The target was diphthamide biosynthesis protein 3 from Trypanosomatidae, or possibly one domain of it. The site combined a helical surface with neighboring strands and loops, including the C-terminal stretch. Every structure and binding effect described here was computed, and none was measured.

Target sequence: MEEFHYEEVQLSEMTLEDGVLRFPCPCGDLFELLLEDFISGSDVAQCPTCSLTIKVLFSKEEKNHFLALNTVGDVCAAAA

Starting antibody Fv: VH: QITLKESGPTLVKPTQTLTLTCTVSGFSLTDYHVHWIRQPPGKALEWLGVIYSDDYLLYNAAFMSRLTITKDNSKNQVVLTMNNMDPVDTATYYCARYDQPRRSLDYWGQGTLVTVSS VL: DIQMTQSPSSLSASVGDRVTITCKASQDIRYSLAWYQQKPGKAPKLLIYDASNRFTGVPDRFSGSGYGTDFTFTISSLQPEDIATYFCQQIFRLPWTFGQGTKLEIK

In silico complex, binder last:
Amino acid sequence: MEEFHYEEVQLSEMTLEDGVLRFPCPCGDLFELLLEDFISGSDVAQCPTCSLTIKVLFSKEEKNHFLALNTVGDVCAAAA
Amino acid sequence: QITLKESGPTLVKPTQTLTLTCTVSGFSLTDYHVHWIRQPPGKALEWLGVIYSDDYLLYNAAFMSRLTITKDNSKNQVVLTMNNMDPVDTATYYCARYDQPRRSLDYWGQGTLVTVSS
Amino acid sequence: DIQMTQSPSSLSASVGDRVTITCKASQDIRYSLAWYQQKPGKAPKLLIYDASNRFTGVPDRFSGSGYGTDFTFTISSLQPEDIATYFCQQIFRLPWTFGQGTKLEIK
């Protein structure tokens, strides 16, 4: 299945707050990707208002670094 | 048909190491994440940890010092190792498959009851 | 950790009754909630995902609703085969946490 996204956005351009990655949507709302979905393999953020999507771009190293910095508290990462 | 099956000892003594193997069929471990969950008798289920399809690992902090999860994609096996077992670790242990699009554990093994006693 | 408070802990109802079970999350989990059925000695079965979507093959008498912190699971007309324990799970943030469960019995 071929997917079309409004934009491709680097992970470094996303803002993480309260377990949600966000990026401004042209409709005035925010594209959202839950951190748990990102950890689980999703690279697509969706606007809850207009249903546009963006693809989040990252290398495996960038993702692992991001998770190491942002998976805190009651879960622990281990070296693969 | 999608199946998961836990196997290993059902009785261990305090301080011993528990090793459980989850054998999967009907899907590839390179495509799906596998979680370990346990249910102590009469209590809520507890999440233990996950091994992701790309081998990334996360553990519940309460268990991280004693817990190791590994997998062998070619053997369709995920292995849970828990050190220094105690009677409070008596529980039914499950492995379950995570389906990311549906944000759920869509298939579970039957579970295996592990009793920890002298 | 996000605490899931499920009520009631047990429930007795007659065939044909409408049954309602609730889960309350200690913080906003949006729609990231699943409901499971577990019969004695059996693996849990997924019924509802994303708070309101029925999993494949689940009868339409089972439904779920809610968003944020308050969630409801309903059996519209109880059948004899629905005797089980039902529990919710939040899938918003690891470590995943589960409701204590509701044991459903038929009068």
């Amino acid at each position: 299945m071929e997917e079309f996204h409004y934009e491709e956005v680097q992970l470094s351009e996303m803002t993480l707050e309260d377990g949600v990655l966000r990026f401004p949507c042209p409709c005035g709302d925010l594209f959202e990707l839950l951190l748990e979905d990102f950890i689980s393999g999703s690279d697509v953020a969706q606007c809850p208002t207009c249903s546009l999507t963006i693809k989040v771009l990252f290398s495996k190293e960038e993702k692992n670094h991001f998770l190491a910095l942002n998976t805190v508290g009651d879960v622990c990462a281990a070296a693969a | 048909q999608i199946t998961l099956k836990e196997s290993g000892p059902t009785l261990v003594k305090p301080t011993q190491t528990l090793t459980l193997t989850c054998t999967v069929s009907g899907f590839s471990l390179t495509d799906y994440h596998v979680h370990w969950i346990r249910q102590p008798p009469g209590k809520a289920l507890e999440w233990l940890g996950v091994i992701y399809s790309d081998d990334y690992l996360l553990y519940n902090a309460a268990f991280m010092s004693r817990l190791t999860i590994t997998k062998d994609n070619s053997k369709n096996q995920v292995v849970l190792t828990m050190n220094n077992m105690d009677p409070v670790d008596t529980a039914t242990y499950y492995c379950a498959r995570y389906d990311q699009p549906r944000r759920s554990l869509d298939y579970w093994g039957q579970g295996t009851l592990v009793t920890v006693s002298s | 950790d996000i605490q899931m408070t499920q009520s009631p802990s047990s429930l007795s109802a007659s065939v044909g009754d409408r049954v309602t079970i609730t889960c309350k999350a200690s913080q906003d989990i949006r729609y990231s909630l699943a409901w499971y059925q577990q019969k004695p000695g059996k693996a849990p079965k997924l019924l509802i995902y994303d708070a309101s979507n029925r999993f494949t093959g689940v009868p339409d008498r089972f439904s779920g609703s809610g968003y944020g912190t308050d969630f409801t699971f309903t059996i519209s007309s109880l059948q004899p085969e629905d005797i089980a324990t039902y529990f919710c799970q939040q899938i918003f943030r690891l470590p995943w946490t589960f409701g204590q469960g509701t044991k459903l019995e038929i009068k």

Residues were numbered sequentially along each chain, without an antibody numbering scheme, and binder positions are marked heavy or light. Each step applied substitutions to the incumbent, the best design up to that point, and was compared with it.

## Step 1: heavy D55M and Y56S

The heavy D55M and Y56S variant was predicted to engage the target less strongly than the starting design. In CDR-H2, heavy Tyr56 had rested against target Asn64 and Leu67, while heavy Asp55 only grazed target Ala80. The variant could not be placed reliably. Losing the aromatic ring was a plausible cause, although neither substitution was tested alone.

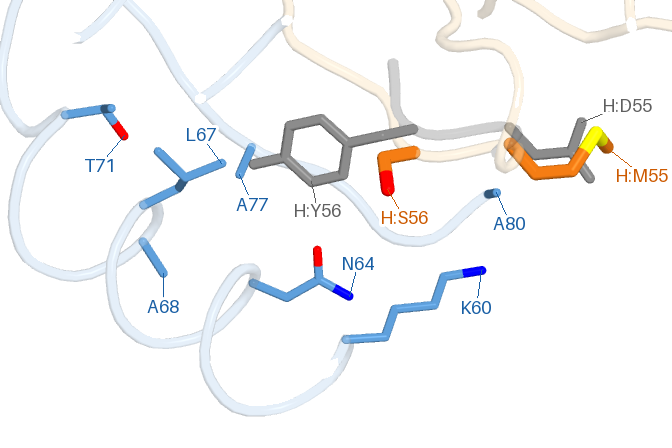
Heavy Y56S and D55M near target Asn64, Leu67 and Ala80, with old side chains gray, new ones orange and target residues blue. The close-ups each come from a single predicted structure, whose polar contacts are dashed; the text follows the consensus of the predictions, so the two can differ.

## Step 2: heavy H33Q and light R93H

Applied together, heavy H33Q and light R93H were predicted to be detrimental to binding. Heavy His33 in CDR-H1 had lain against target Ser40 and hydrogen-bonded to its backbone, whereas light Arg93 in CDR-L3 had no consistent partner. No dependable complex emerged, perhaps because flexible glutamine could not reproduce the geometry of the histidine ring.

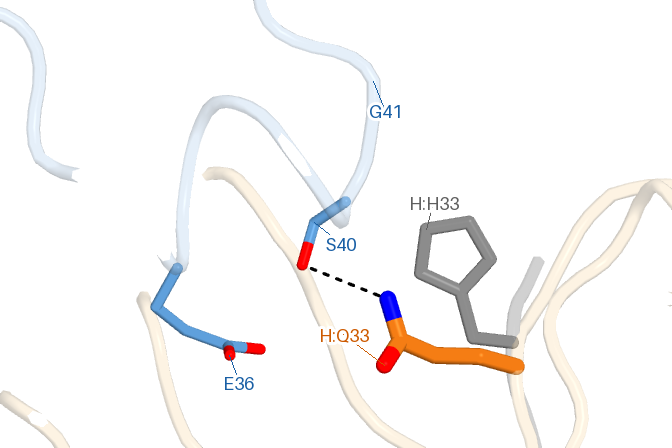
Heavy H33Q beside target Glu36, Ser40 and Gly41.

## Step 3: heavy Y98D

Heavy Y98D seemed to diminish the computed affinity. This CDR-H3 tyrosine had also contacted target Ser40, and the variant had no well-defined binding mode. Aspartate removed the ring and brought negative charge toward target Glu36 and Asp37, which probably repelled it.

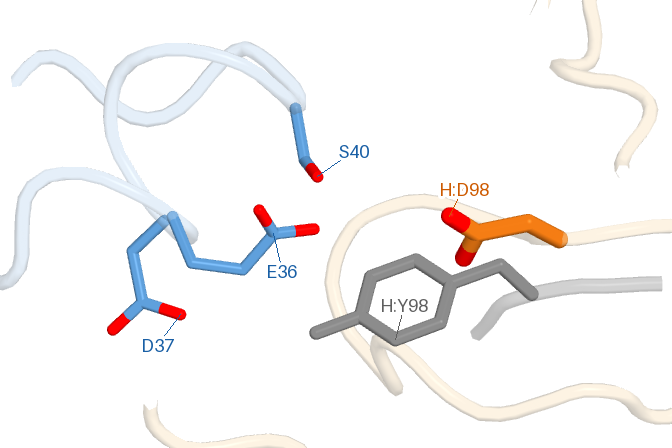
Heavy Y98D with target Glu36, Asp37 and Ser40.

## Step 4: light R30H

Light R30H was expected to weaken binding. The CDR-L1 arginine had formed a salt bridge with target Glu32 and leaned on target Leu34. Histidine, shorter and mostly uncharged, was unlikely to preserve that bridge, though the variant's placement was too uncertain to confirm this.

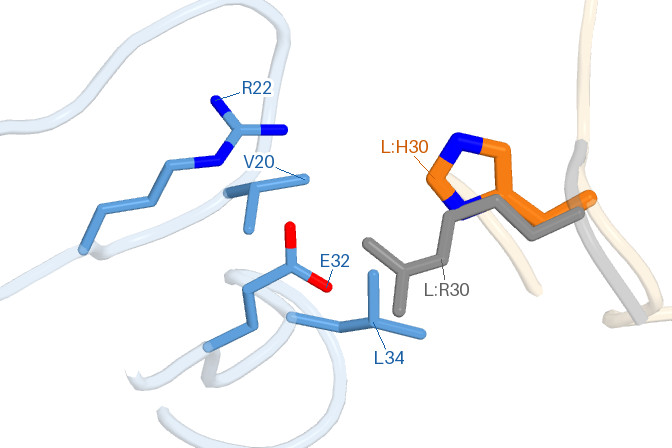
Light R30H among target Val20, Arg22, Glu32 and Leu34.

## Step 5: heavy L57R

For heavy L57R, modelled binding showed a loss relative to the incumbent. The CDR-H2 leucine had only brushed target Cys76 through Ala79, and the variant gave no trustworthy complex. Such faint contacts did not explain the loss.

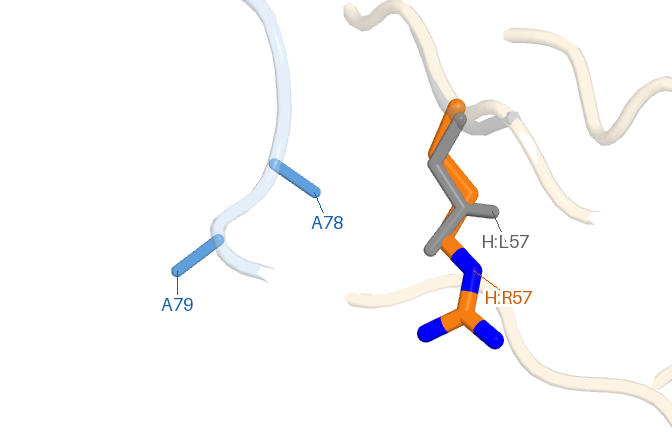
Heavy L57R next to target Ala78 and Ala79.

## Step 6: heavy Y56H

The heavy Y56H variant engaged the target less strongly than the incumbent in the prediction. Tyrosine had covered target Asn64 and Leu67, whereas histidine yielded no reliable arrangement. This single substitution showed that the position mattered and suggested that a smaller, more polar ring suited the leucine poorly.

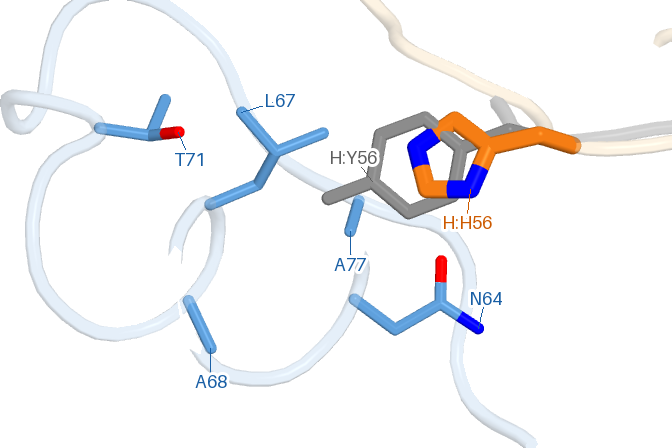
Heavy Y56H near target Asn64, Leu67, Thr71 and Ala77.

## Step 7: heavy D54Y and light W96F

Heavy D54Y with light W96F was predicted to be beneficial for binding, and the variant became the incumbent. In CDR-H2, heavy Asp54 had scarcely reached target Lys60, while the tyrosine hydrogen-bonded to the backbone of target Ile39 and lay against target Lys63. In CDR-L3, light Phe96 kept the tryptophan's contact with target Glu36 using a smaller ring. Elsewhere, heavy Leu58 met target Ile39, and light Arg93 gained a hydrogen bond to the backbone of target Asp18. Either substitution could have supplied the gain.

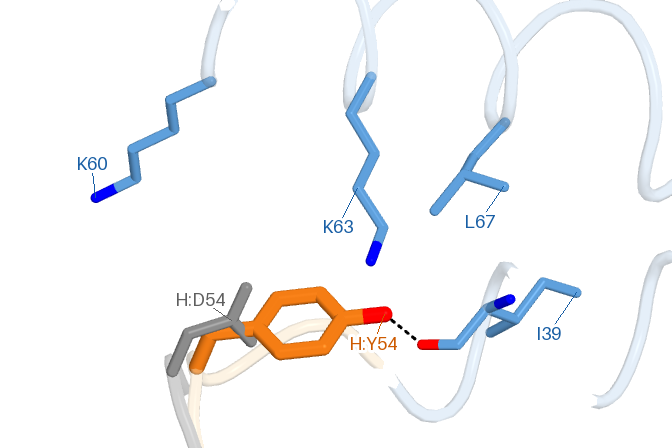
Heavy D54Y with target Ile39, Lys60, Lys63 and Leu67.

## Step 8: heavy Y52W and Y98Q

Heavy Y52W and Y98Q seemed to diminish predicted affinity sharply. Heavy Tyr52 in CDR-H2 had fitted against target Ile39 and Ser40, and heavy Tyr98 had touched the same serine. The variant could not be positioned with confidence. Tryptophan may have crowded this patch, or glutamine may have left it poorly covered.

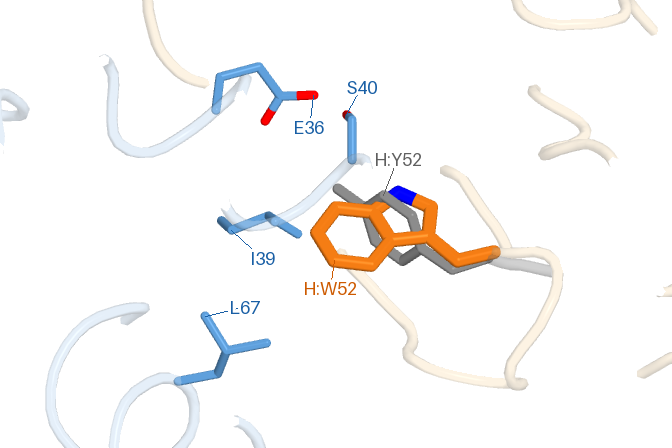
Heavy Y52W, overlaid on the earlier design's pose, with target Glu36, Ile39 and Ser40.

## Step 9: heavy H33D and L57K

Heavy H33D and L57K were expected to weaken binding greatly. In the incumbent, heavy His33 held target Ser40, and heavy Leu57 sat against target Ala78, sharing a backbone hydrogen bond with it. No credible complex was obtained. Aspartate near an acidic surface was one possible cause, and lysine, echoing the arginine of step 5, was another.

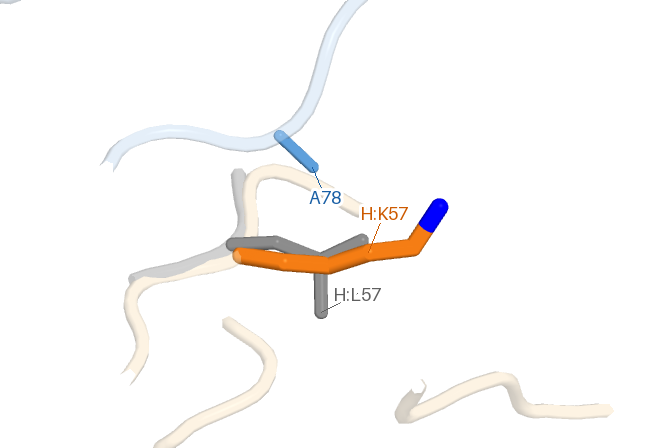
Heavy L57K, overlaid on the earlier design's pose, beside target Ala78.

## Step 10: light I91L

For light I91L, computed binding showed a gain over the incumbent, and the substitution was carried forward. Isoleucine and leucine at this CDR-L3 position both only grazed target Glu36. The step 7 contacts of heavy Leu58 and light Arg93 disappeared, as did that between light Phe92 and target Leu34. The contacts therefore did not explain the gain, although altered branching may have helped the loop settle.

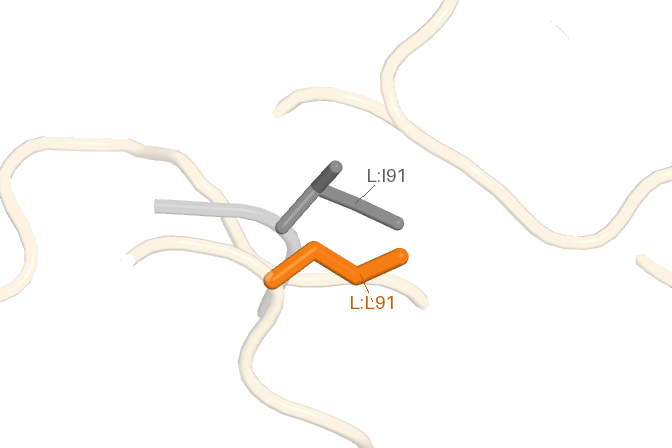
Light I91L, with no target residue close enough to be drawn.

## Step 11: heavy Q100K and light S32M

The heavy Q100K and light S32M variant was modelled as engaging the target less strongly than the incumbent. In CDR-H3, lysine stayed against target Ser40 but lost the glutamine's hydrogen bond to target Asp37, despite its complementary charge. In CDR-L1, methionine turned a marginal contact with target Leu34 into a firm one. Light Phe92 and Leu94 also gained packing, while heavy Tyr54, Tyr56 and Tyr98 each lost some. The light-chain gains apparently failed to offset the heavy-chain losses.

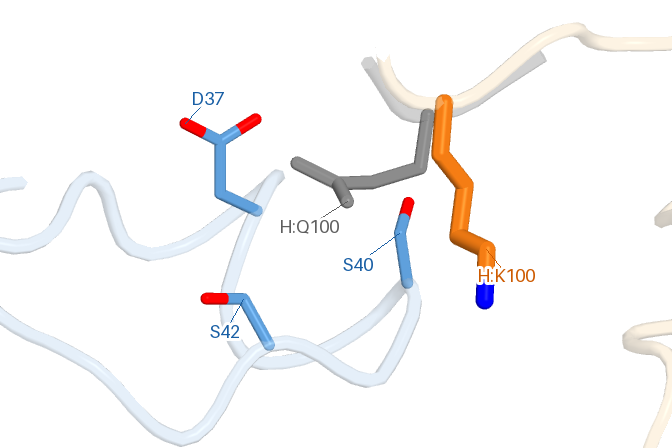
Heavy Q100K near target Asp37, Ser40 and Ser42.

## Step 12: heavy R103P and light L91T

Heavy R103P with light L91T was predicted to be highly detrimental to binding. Heavy Arg103 in CDR-H3 had formed a salt bridge with target Asp37 and rested on target Leu34, whereas light Leu91 hardly touched target Glu36. The variant had no dependable placement. Proline, which removes the charge and constrains the backbone, was the likelier cause, but it was not tested alone.

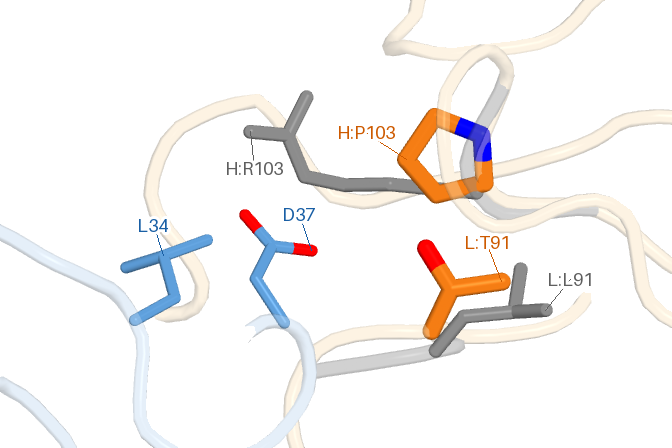
Heavy R103P and light L91T, overlaid on the earlier design's pose, with target Leu34 and Asp37.

## Step 13: heavy H33D and Y56F

Heavy H33D and Y56F seemed to diminish modelled affinity. Aspartate hydrogen-bonded to target Ser40 but lacked the histidine's packing and its bond to the backbone. Phenylalanine contacted target Ile39, Leu67 and Ala77, where tyrosine had met Asn64 and Leu67, and heavy Tyr54 lost touch with target Lys63. Because the new ring remained well packed, the histidine's removal was the more plausible cause, though the missing hydroxyl may have contributed.

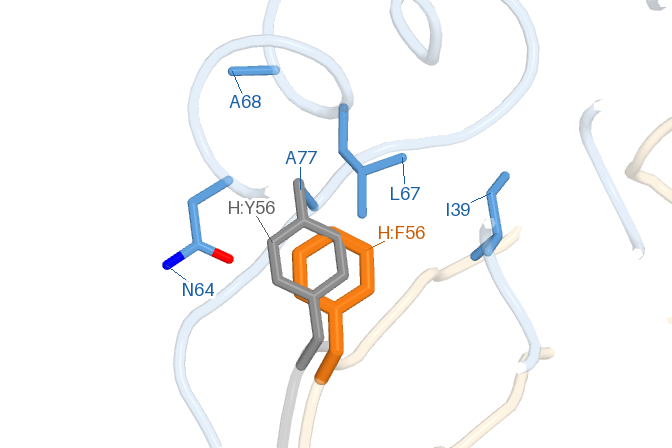
Heavy Y56F among target Ile39, Asn64, Leu67 and Ala77.

## Step 14: light S32V and L94A

Light S32V and L94A were expected to strengthen binding greatly, and both entered the incumbent. Light Val32 only skimmed target Leu34, as serine had. In CDR-L3, light Ala94 kept the leucine's faint contact with target Val75 but no longer reached target Glu36. That glutamate gained packing and a hydrogen bond from heavy Tyr52, while heavy His33 added a hydrogen bond to target Ser40. Heavy Tyr54, Tyr56 and Tyr59 lost packing against target Lys63, Asn64 and Ala78, respectively. The smaller alanine may have let the target helix settle against the heavy chain, but the two effects were not separated.

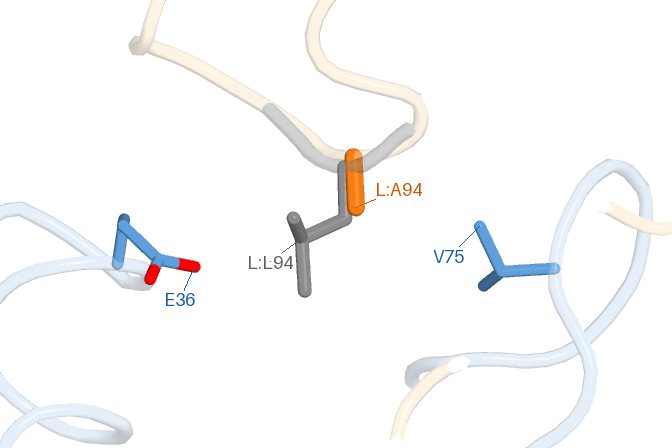
Light L94A with target Glu36 and Val75.

## Step 15: heavy Y54F and Y56S

For heavy Y54F with Y56S, predicted binding showed a large loss relative to the incumbent. Heavy Tyr54 had touched target Ile39 and hydrogen-bonded to its backbone, whereas phenylalanine lay against target Ser40. Heavy Tyr56 had covered target Ile39, Leu67, Ala77 and Ala78 and hydrogen-bonded to Thr71, but serine merely brushed target Ala78 and Ala80. Uncovering this hydrophobic patch probably cost the most, consistent with steps 1 and 6.

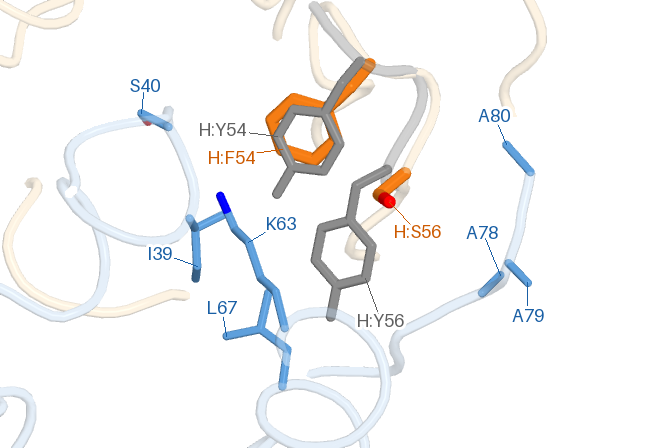
Heavy Y56S and Y54F near target Ile39, Ser40, Leu67 and Ala78.

## Step 16: heavy Y54D

The heavy Y54D variant was predicted to engage the target about as strongly as the incumbent, which was retained. Aspartate gave up the tyrosine's interactions with target Ile39 and found no steady partner. Hydrogen bonds from heavy His33 to the target Ser40 backbone and from heavy Tyr56 to target Thr71 also vanished, so the contacts did not explain the parity. The tyrosine appeared dispensable here, hinting that light W96F mattered in step 7, although the background had since changed.

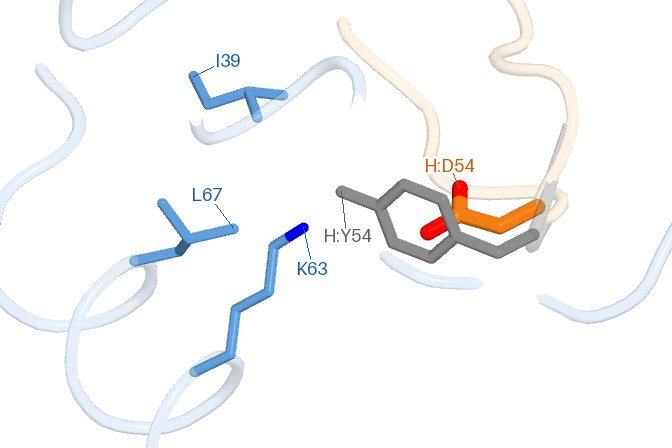
Heavy Y54D beside target Ile39, Lys63 and Leu67.

## The final design and the target's preferences

The best design was that of step 14, which carried heavy D54Y and light S32V, I91L, L94A and W96F. It was predicted to bind far better than the start, and its interface was modelled with confidence.

Final sequence: VH: QITLKESGPTLVKPTQTLTLTCTVSGFSLTDYHVHWIRQPPGKALEWLGVIYSYDYLLYNAAFMSRLTITKDNSKNQVVLTMNNMDPVDTATYYCARYDQPRRSLDYWGQGTLVTVSS VL: DIQMTQSPSSLSASVGDRVTITCKASQDIRYVLAWYQQKPGKAPKLLIYDASNRFTGVPDRFSGSGYGTDFTFTISSLQPEDIATYFCQQLFRAPFTFGQGTKLEIK

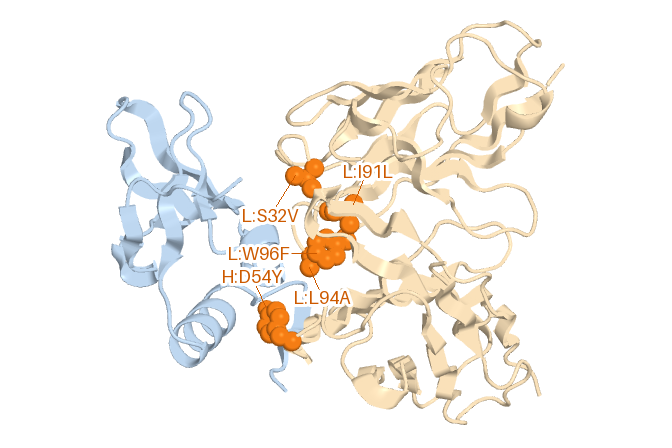
The whole final complex, with the target pale blue, the binder pale orange and side chains that differ from the start as orange spheres.

The predictions favored an interface carried mainly by the heavy chain. A large aromatic side chain at heavy position 56 suited the hydrophobic patch around target Leu67. Heavy His33, Tyr52 and Gln100 supplied packing and hydrogen bonds along target Glu36 to Ser40, and arginines at heavy 103 and light 30 paired with target Asp37 and Glu32. Heavy Leu57, Tyr59 and Ala61 held target Ala78, Cys76 and Asp74 through backbone hydrogen bonds.

On the light chain, the predictions favored leucine at 91 and, within paired substitutions, valine at 32, alanine at 94 and phenylalanine at 96. Heavy position 54 tolerated tyrosine or aspartate in the final background. Single substitutions argued against histidine at heavy 56 or light 30, arginine at heavy 57, and aspartate in place of heavy Tyr98. With less certainty, paired ones argued against replacing heavy His33, Gln100 or Arg103, enlarging heavy Tyr52, or shrinking heavy Tyr56 to serine.